Side-chain chemistry of a minibinder against a CsgD family regulator

How can one small protein cover a hydrophobic patch, accommodate the acidic residues around it and satisfy the backbone of a neighbouring strand? That was the problem posed by this site on a DNA-binding CsgD family transcriptional regulator from Rhizobiaceae. All structures and binding changes described here came from computation on predicted interfaces, and none was measured.

The target sequence was: MALRYGFEHFGVLQLANEHETSLLASRLLLHDLPAGLAETYDKRYRFNDSAFFKSFYKSTIPTVWRASDRPENGLREGSDFLDQIGFDMALSIPVHSVAGTRYVVLFLGDGEDIERDAHFEICYEANCAFDYYYRQVLANKAGMGLTPRETEILRWISYGKTASEIALIVSVSEHTVNSHTATILKKLDVVNRTQMVAKAIREQIIQ

The starting minibinder, 75 residues long, was: SREQYRRAFVALLIAVAAAVVQAAADGDGDGEVKTVRFNDAVADDPKIKAIAERIHDTGDYSSENFEELGEEIAK

Predicted complex (target, then binder):
Amino acid sequence: MALRYGFEHFGVLQLANEHETSLLASRLLLHDLPAGLAETYDKRYRFNDSAFFKSFYKSTIPTVWRASDRPENGLREGSDFLDQIGFDMALSIPVHSVAGTRYVVLFLGDGEDIERDAHFEICYEANCAFDYYYRQVLANKAGMGLTPRETEILRWISYGKTASEIALIVSVSEHTVNSHTATILKKLDVVNRTQMVAKAIREQIIQ
Amino acid sequence: SREQYRRAFVALLIAVAAAVVQAAADGDGDGEVKTVRFNDAVADDPKIKAIAERIHDTGDYSSENFEELGEEIAK
């Protein structure tokens, strides 16, 4: 019989573009949520259906979200994540990688407001834990299966460079650049450079 | 206070160390980050819990301390 005092669960999430529809399960990197919760949520809802998750795009500092902060109009019934999990309070701590990808460390629970000194300590400590996780796990695995060379070429494409310019920059033939570009199109499942760059930014392969 | 966050933060520390151990065991994953759901059995191991609680209680988030936690998890 555990007390429902304080925070009982944590999560580490990667944020998507605010306007993209994505599964909650696809955003969770590390968590101890009850088994099956994300999958159940995803049967009816998406990440950006939740007022709680949408609040992550409104602040650059740690914030406390309460179930009472939910807007009463304009939401699908039952779409707010805190309603689904049954906790009153969440602490969201925005963090980002050195490459500019946005993440949130969150804690879920119930209880009284958090004292200011505790806020400062937890935010710093969460960043320390995230930094270790990022360096050991995330930094080595970015990019939807693109090789480092493919990511480099994609970045130059996003800067508006032509195949011949890229060939000079990376010291290969134009034919090789075109071959890599075709592979990138296939890996991203897109059909032209405009879609390639848009998807790459949307999926945070590049910024 | 720190006590309000202790339980969830200790779980976060253990989950981070476990994810690092798993990533090392997987080798060169081609850009795929696997979601890690924290395993209650690992959280209940008294040696693992004691190391994570010490890291939280001391505030010493060095790589050495995370490595110690990961080594115990790998056992």
């Amino acid at each position: 019989m555990a007390l429902r005092y304080g925070f009982e669960h944590f999560g580490v999430l990667q944020l998507a573009n605010e306007h993209e529809t994505s599964l909650l399960a696809s955003r969770l990197l590390l968590h101890d949520l009850p088994a099956g919760l994300a999958e159940t949520y995803d049967k009816r809802y998406r990440f950006n259906d939740s007022a709680f998750f949408k609040s992550f795009y409104k602040s650059t500092i740690p914030t406390v979200w309460r179930a009472s902060d939910r807007p009463e109009n304009g939401l699908r019934e039952g779409s707010d994540f805190l309603d689904q999990i049954g906790f009153d309070m969440a602490l969201s701590i925005p963090v980002h990688s050195v490459a500019g990808t946005r993440y949130v460390v969150l804690f879920l629970g119930d209880g009284e407001d958090i004292e200011r000194d505790a806020h400062f300590e937890i935010c710093y400590e969460a960043n320390c834990a995230f930094d270790y996780y990022y360096r050991q796990v995330l930094a080595n695995k970015a990019g939807m299966g693109l090789t480092p060379r493919e990511t480099e070429i994609l970045r130059w494409i996003s800067y508006g460079k032509t195949a011949s310019e890229i060939a000079l920059i990376v010291s290969v033939s134009e034919h090789t650049v075109n071959s890599h570009t075709a592979t990138i199109l296939k890996k991203l499942d897109v059909v032209n450079r405009t879609q390639m760059v848009a998807k790459a930014i949307r999926e945070q392969i590049i910024q | 206070s720190r006590e309000q966050y202790r339980r969830a933060f200790v779980a976060l520390l253990i989950a981070v160390a476990a994810a690092v151990v798993q990533a090392a065991a997987d080798g060169d994953g081609d850009g795929e980050v696997k979601t890690v759901r924290f395993n209650d059995a690992v959280a209940d191991d008294p040696k693992i819990k004691a190391i994570a609680e010490r890291i939280h209680d001391t505030g010493d988030y060095s790589s050495e301390n995370f490595e110690e936690l990961g080594e115990e998890i790998a056992k």

The binder laid its first helix across the site. Its A8, F9 and L12 gathered around target F107, its V16, A19 and V20 met target Y132 or Y133, and its R2 and R7 formed salt bridges with target glutamates. Binder residues 36 to 38 paired with the target strand at L29 to H31, while binder Y61 and F66 rested on the target helix bearing E125 and Y132. Each variant was made from the best design so far and compared with it.

Relative to the starting design, V16L made the protein a poorer predicted binder. In the first helix, valine had touched target Y132 and Y133, whereas leucine left Y132 and reached L30 and A129. The salt bridge from binder R7 to target E8 also disappeared. Leucine may have shifted the seating of the helix, although the contacts did not establish a cause. Valine was retained.

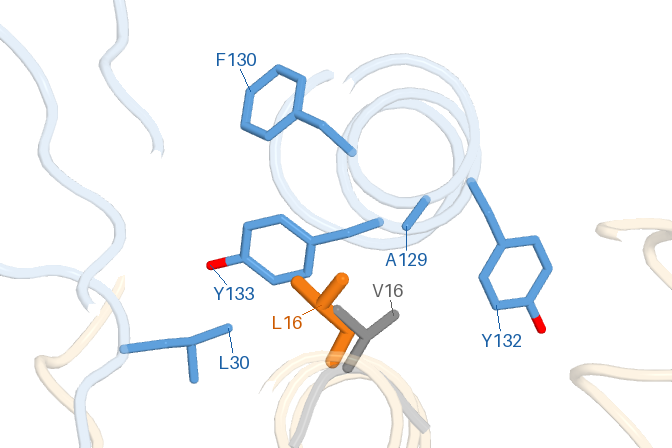
V16L is shown with target L30, A129, Y132 and Y133, with the old side chain gray, the new one orange and target residues blue. Only one of the repeated predictions is pictured each time, with dashes for its possible hydrogen bonds; the description keeps to bonds found in a majority of the models.

Per the model, binding after V36H moved neither up nor down. In the binder strand, histidine preserved valine's backbone hydrogen bonds to target L29 and H31 and its contact with L30. Strand pairing uses main-chain atoms, which probably explained the tolerance for a more polar side chain. The starting design stayed in place.

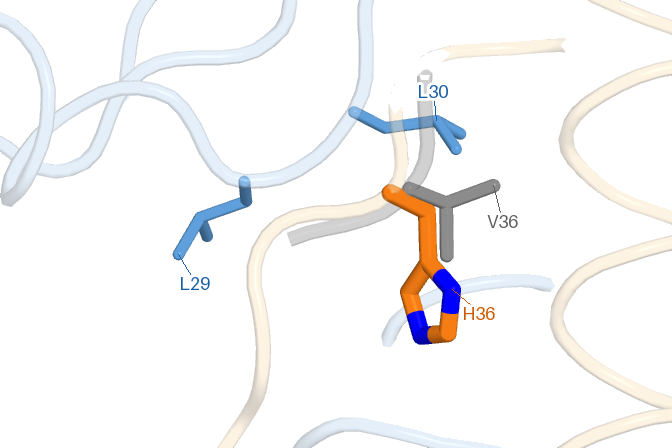
V36H is shown beside target L29 and L30.

When it came to F9Y, predicted binding stayed where it was. This first-helix phenylalanine had lain against target F107, E125 and A126. Tyrosine exchanged A126 for I122 and added a hydrogen bond to the E125 backbone. A hydroxyl must give up water to make such a bond, so the trade may have been even. The substitution was not kept.

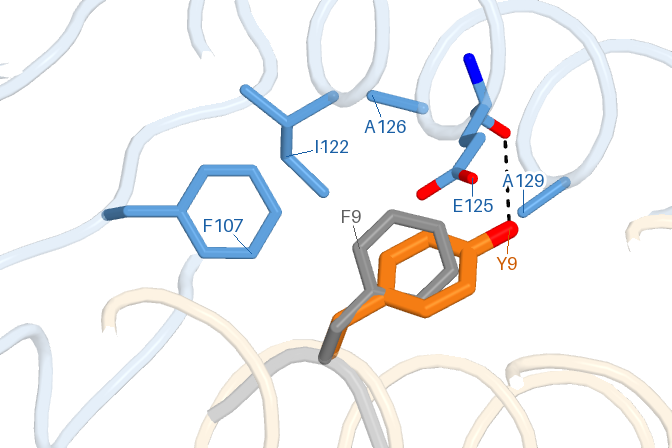
F9Y is shown among target F107, I122, E125, A126 and A129.

The G31P variant was predicted to bind about as tightly as the best design so far. The loop glycine had only grazed target K141, M144 and G145, and proline grazed K141 alone. Restricting the backbone at so peripheral a position apparently mattered little, and glycine stayed.

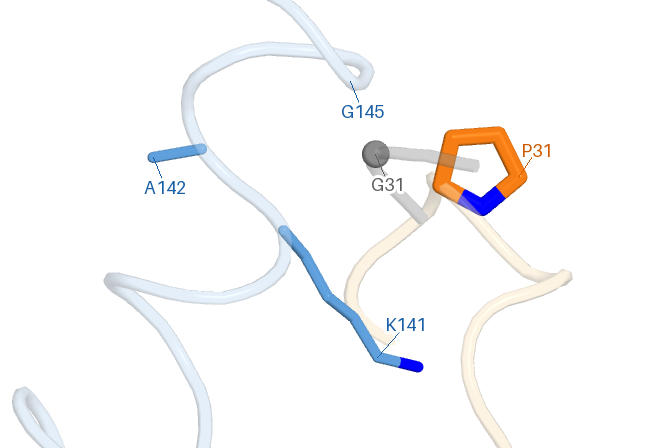
G31P is shown near target K141, A142 and G145.

The takeaway for A11R was that predicted binding improved. Alanine in the first helix had touched only target F10. Arginine kept that contact and extended to target D32, forming a salt bridge. Its hydrocarbon stem and charged tip plausibly suited a place where an aromatic ring adjoined an acid. The gain came despite losses elsewhere, including the backbone bond between binder V36 and target H31. A11R was carried forward.

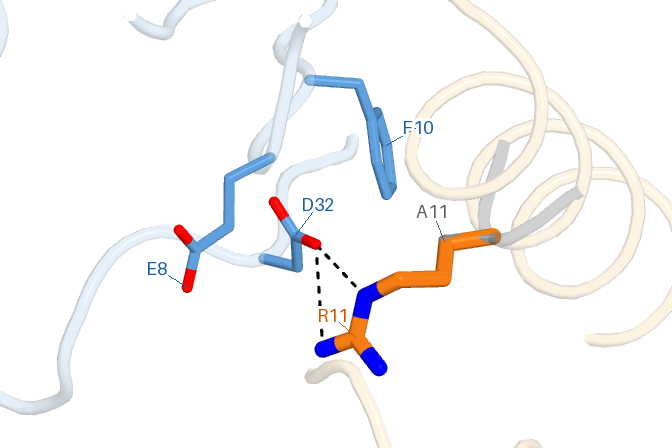
A11R is shown with target E8, F10 and D32.

Relative to the best design so far, now carrying R11, F9M gave an equivalent binder in the model. Methionine retained the ring's contacts with target F107, E125 and A126 and added I122, while binder R2 lost its salt bridge to E125. A flexible hydrophobic chain therefore seemed able to stand in for the ring, but it was not adopted.

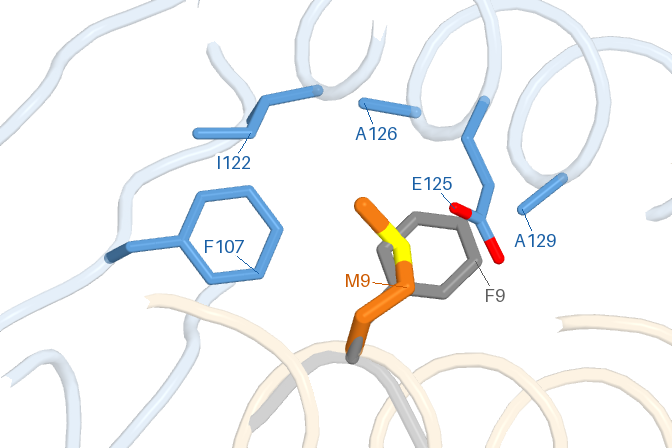
F9M is shown among target F107, I122, E125, A126 and A129.

According to the model, V16Y sent binding neither upward nor downward. Tyrosine gave up target Y132, kept Y133 and spread onto V12, L30, A129 and F130. Meanwhile binder V33 left target L138 and K141, and binder R2 lost its salt bridge to target E121, perhaps cancelling the extra packing. Since tyrosine was tolerated, neither added bulk nor leaving Y132 readily explained the earlier leucine result. Valine remained.

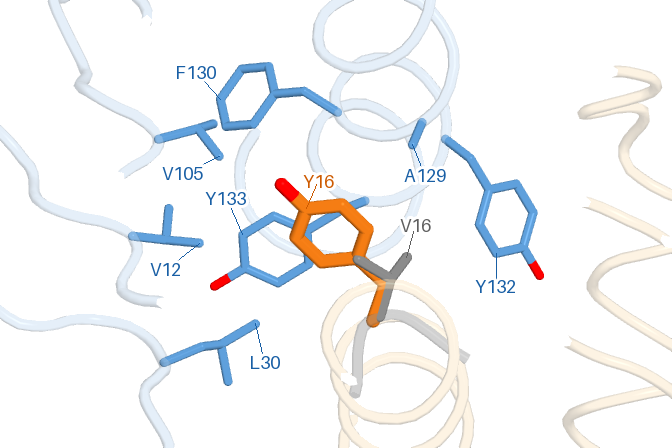
V16Y is shown with target V12, L30, A129, F130, Y132 and Y133.

As for S1E and L13V together, predicted binding got worse. At the binder's amino terminus, serine had skimmed target E115 and A118, and glutamate skimmed only A118. In the first helix, valine lost leucine's faint contact with target A129, which binder F66 also left. Repulsion near an acidic surface or looser packing around the shorter side chain could have been responsible, but the pair did not separate these possibilities. Both were dropped.

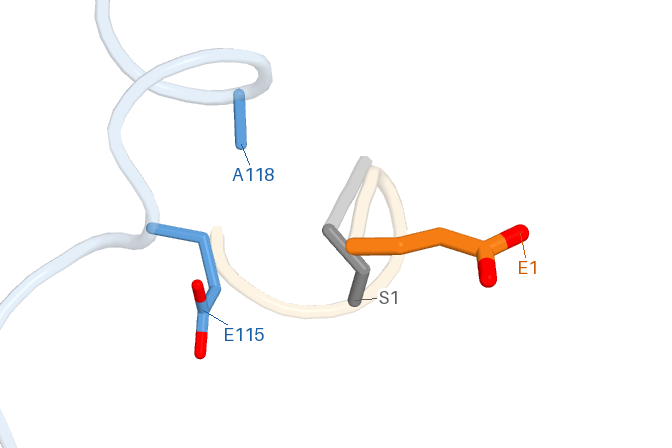
S1E is shown near target E115 and A118.

The A8L variant was expected to bind about as tightly as the best design so far. Alanine in the first helix had nestled against target F7, H9 and F107, and leucine added E8 and F10. However, binder Q4 lost its backbone bond to target F7, and binder R2 its salt bridge to target E125. New packing may have been paid for with polar contacts, and alanine stayed.

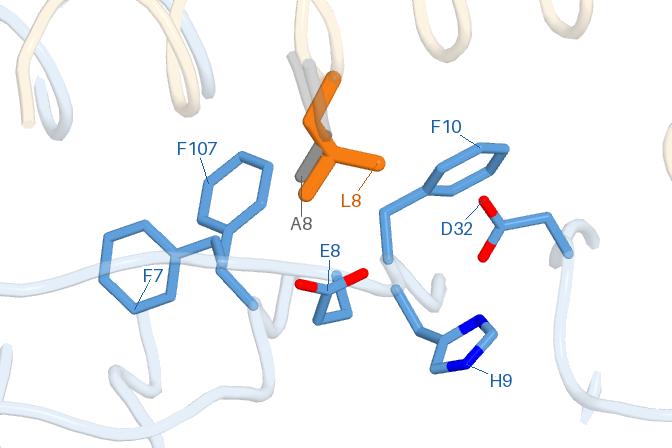
A8L is shown among target F7, E8, H9, F10 and F107.

The upshot of D30F was that computed binding held steady. The loop aspartate had scarcely reached target G145, whereas phenylalanine settled against it. Glycine offers no side chain to enclose a ring, so this contact probably buried little surface. The substitution was left behind.

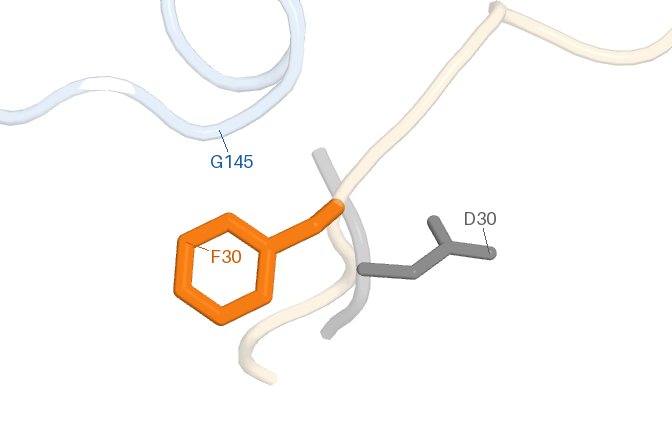
D30F is shown beside target G145.

Compared with the best design so far, F9Y, now tried alongside R11, again produced an equivalent predicted binder. Tyrosine kept target F107 and E125, traded A126 for I122 and A129, and once more bonded to the E125 backbone. Binder F66 lost its contact with A129. The added hydrogen bond thus came with no net benefit in either setting, and phenylalanine stayed.

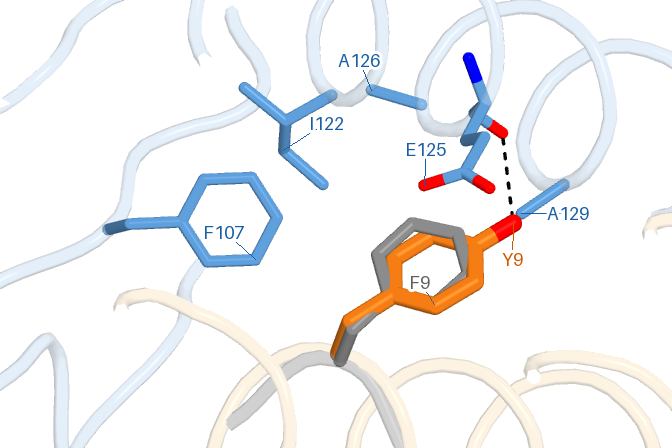
F9Y is shown with target F107, I122, E125, A126 and A129.

In the model, binding after V36F neither rose nor fell. Like valine in this background, phenylalanine paired with the backbone of target L29 and leaned on L30. The larger ring found no new partner and was not kept. Together with the histidine result, this suggested that the strand position was fairly indifferent to side-chain shape.

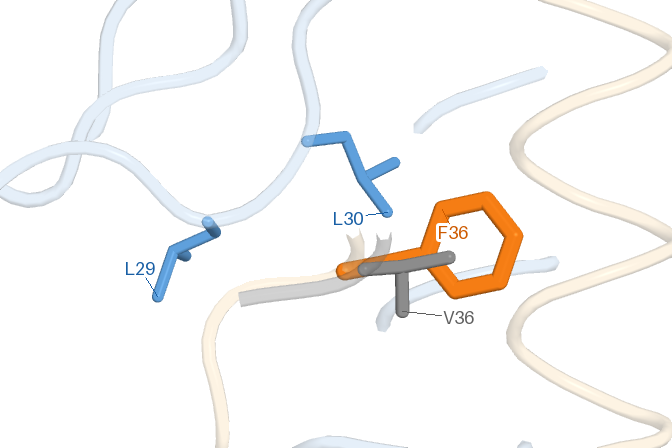
V36F is shown beside target L29 and L30.

With A15V, predicted binding remained where it had been. Alanine, midway along the first helix, touched target F10, and valine reached L30 as well. Binder F38 lost its own contact with F10, so the added methyl groups may simply have redistributed packing between the binder's helix and strand. Alanine was retained.

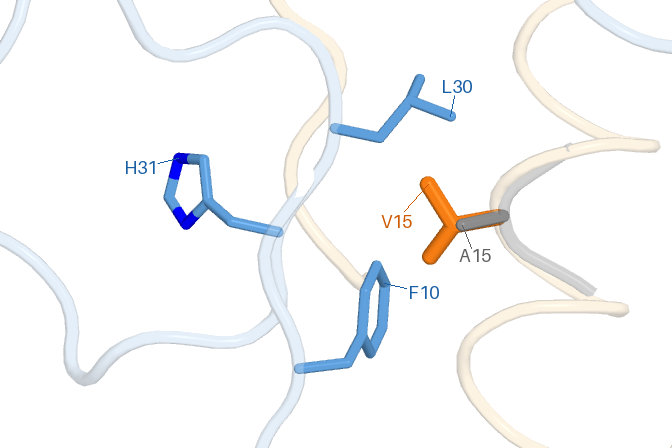
A15V is shown with target F10, L30 and H31.

The variant combining R37A and F38V was predicted to bind more tightly than the best design so far. In that design's strand, R37 had lacked a lasting target partner, while F38 had lain against target F10 and D32. Afterwards, A37 touched target H31, and V38 gave up the ring's packing but made a backbone hydrogen bond with H31. Binder A15 also regained target L30. Smaller side chains may have let the strands pair more closely, although neither substitution could be credited alone. Both were carried forward with R11.

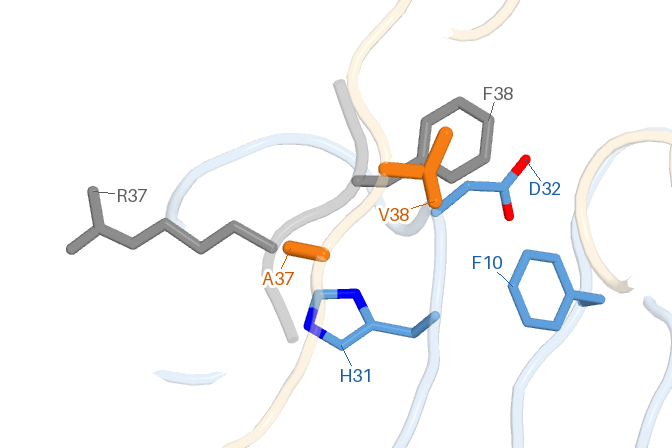
R37A and F38V are shown with target F10, H31 and D32.

The result for E67W was that modelled binding held level. Glutamate in the binder's fourth helix had only brushed target Y132, and tryptophan made no persistent target contact. Although binder S63 gained a hydrogen bond to Y132, the large ring itself apparently had nothing to cover. It was not adopted.

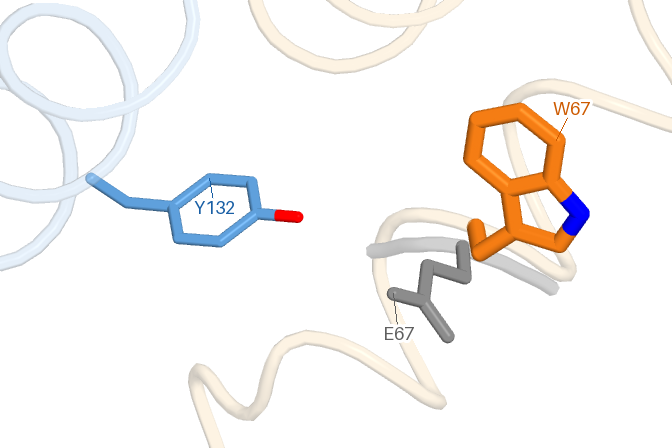
E67W is shown with target Y132.

Relative to the best design so far, A37S left the binder equivalent in predicted affinity. Serine touched target H31 just as alanine had, and its hydroxyl made no hydrogen bond to the target. Either small side chain seemed to fit this strand position, and alanine stayed.

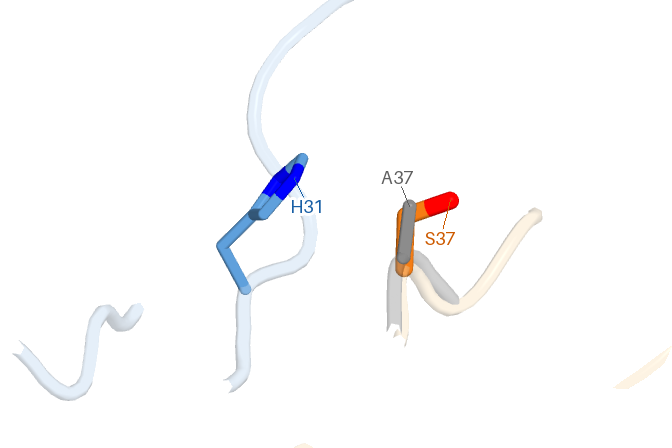
A37S is shown beside target H31.

Per the model, binding after R2M and V38T moved downward. At the start of the first helix, methionine replaced arginine's salt bridges to target E121 and E125 with packing against E121 and I122. In the strand, threonine kept the backbone pairing with target H31, added a hydrogen bond to that backbone and touched D32. Removing a positive charge beside the glutamates was a plausible cause, but a cost from the more polar threonine could not be excluded. Neither was kept.

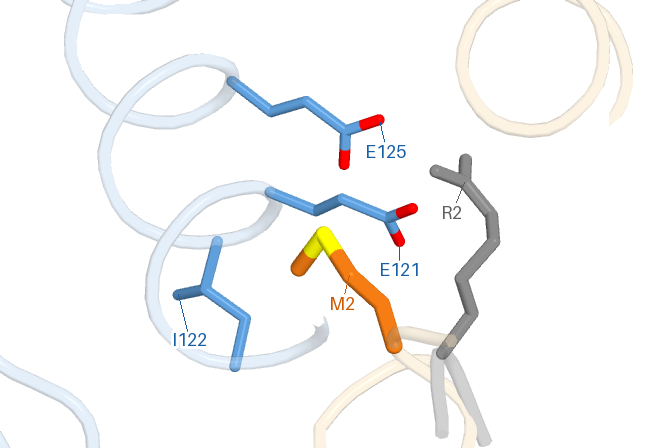
R2M is shown with target E121, I122 and E125.

When it came to Q4R with A8F, predicted binding got far worse. In the first helix, Q4 had bonded to the backbones of target F7 and E115 and rested on I114, whereas arginine merely skimmed D113 and E115. Phenylalanine kept alanine's partners and added target E8 and F10, while binder R2 and Y5 lost their polar links to target E125. The rigid ring may have wedged this end of the helix away, or arginine may have been unable to replace glutamine's anchoring. Leucine at position 8 had touched the same residues and lost the bond to F7 without penalty, so those changes alone did not explain the drop. The pair was discarded.

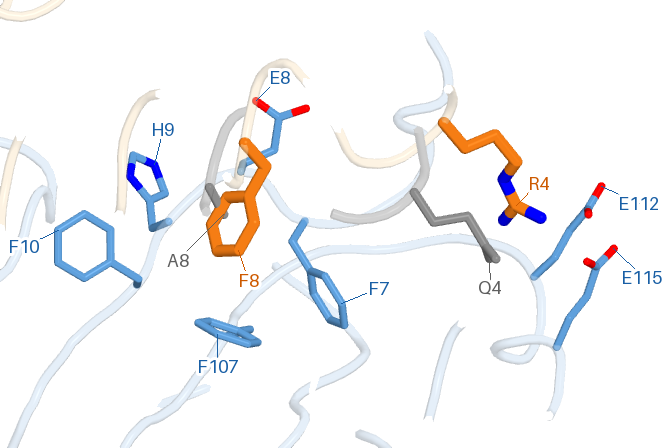
Q4R and A8F are shown among target F7, E8, H9, F10, F107, E112 and E115.

The best design overall carried A11R, R37A and F38V. It was predicted to bind far better than the start, and its interface was modelled with confidence.

Its sequence was: SREQYRRAFVRLLIAVAAAVVQAAADGDGDGEVKTVAVNDAVADDPKIKAIAERIHDTGDYSSENFEELGEEIAK

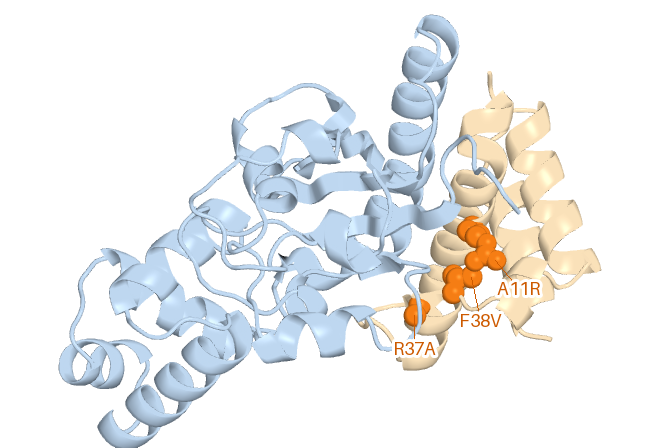
The final complex is shown with the target pale blue, the binder pale orange and the side chains from A11R, R37A and F38V as orange spheres.

The predictions favored a helix with a hydrophobic face and positive charges placed beside the target's acids. Binder A8, F9, L12 and A15 covered the patch around target F10 and F107, and binder V16, A19 and V20 continued onto target Y132 and Y133. Position 9 accepted phenylalanine, tyrosine or methionine, while extra bulk at 8, 15 or 16 brought no gain. Arginine at 11, facing target D32, had the clearest support because it improved predicted binding on its own. Binder R2 and R7 paired with target glutamates, and binder Q4 bonded to the target backbone.

Along the strand, the predictions favored backbone pairing with target L29 and H31, with latitude at binder position 36 and with alanine or serine at 37 next to valine at 38. Large rings at the peripheral positions 30 and 67 offered no predicted benefit. The changes to avoid, in the model, were V16L, S1E with L13V, R2M with V38T and, above all, Q4R with A8F.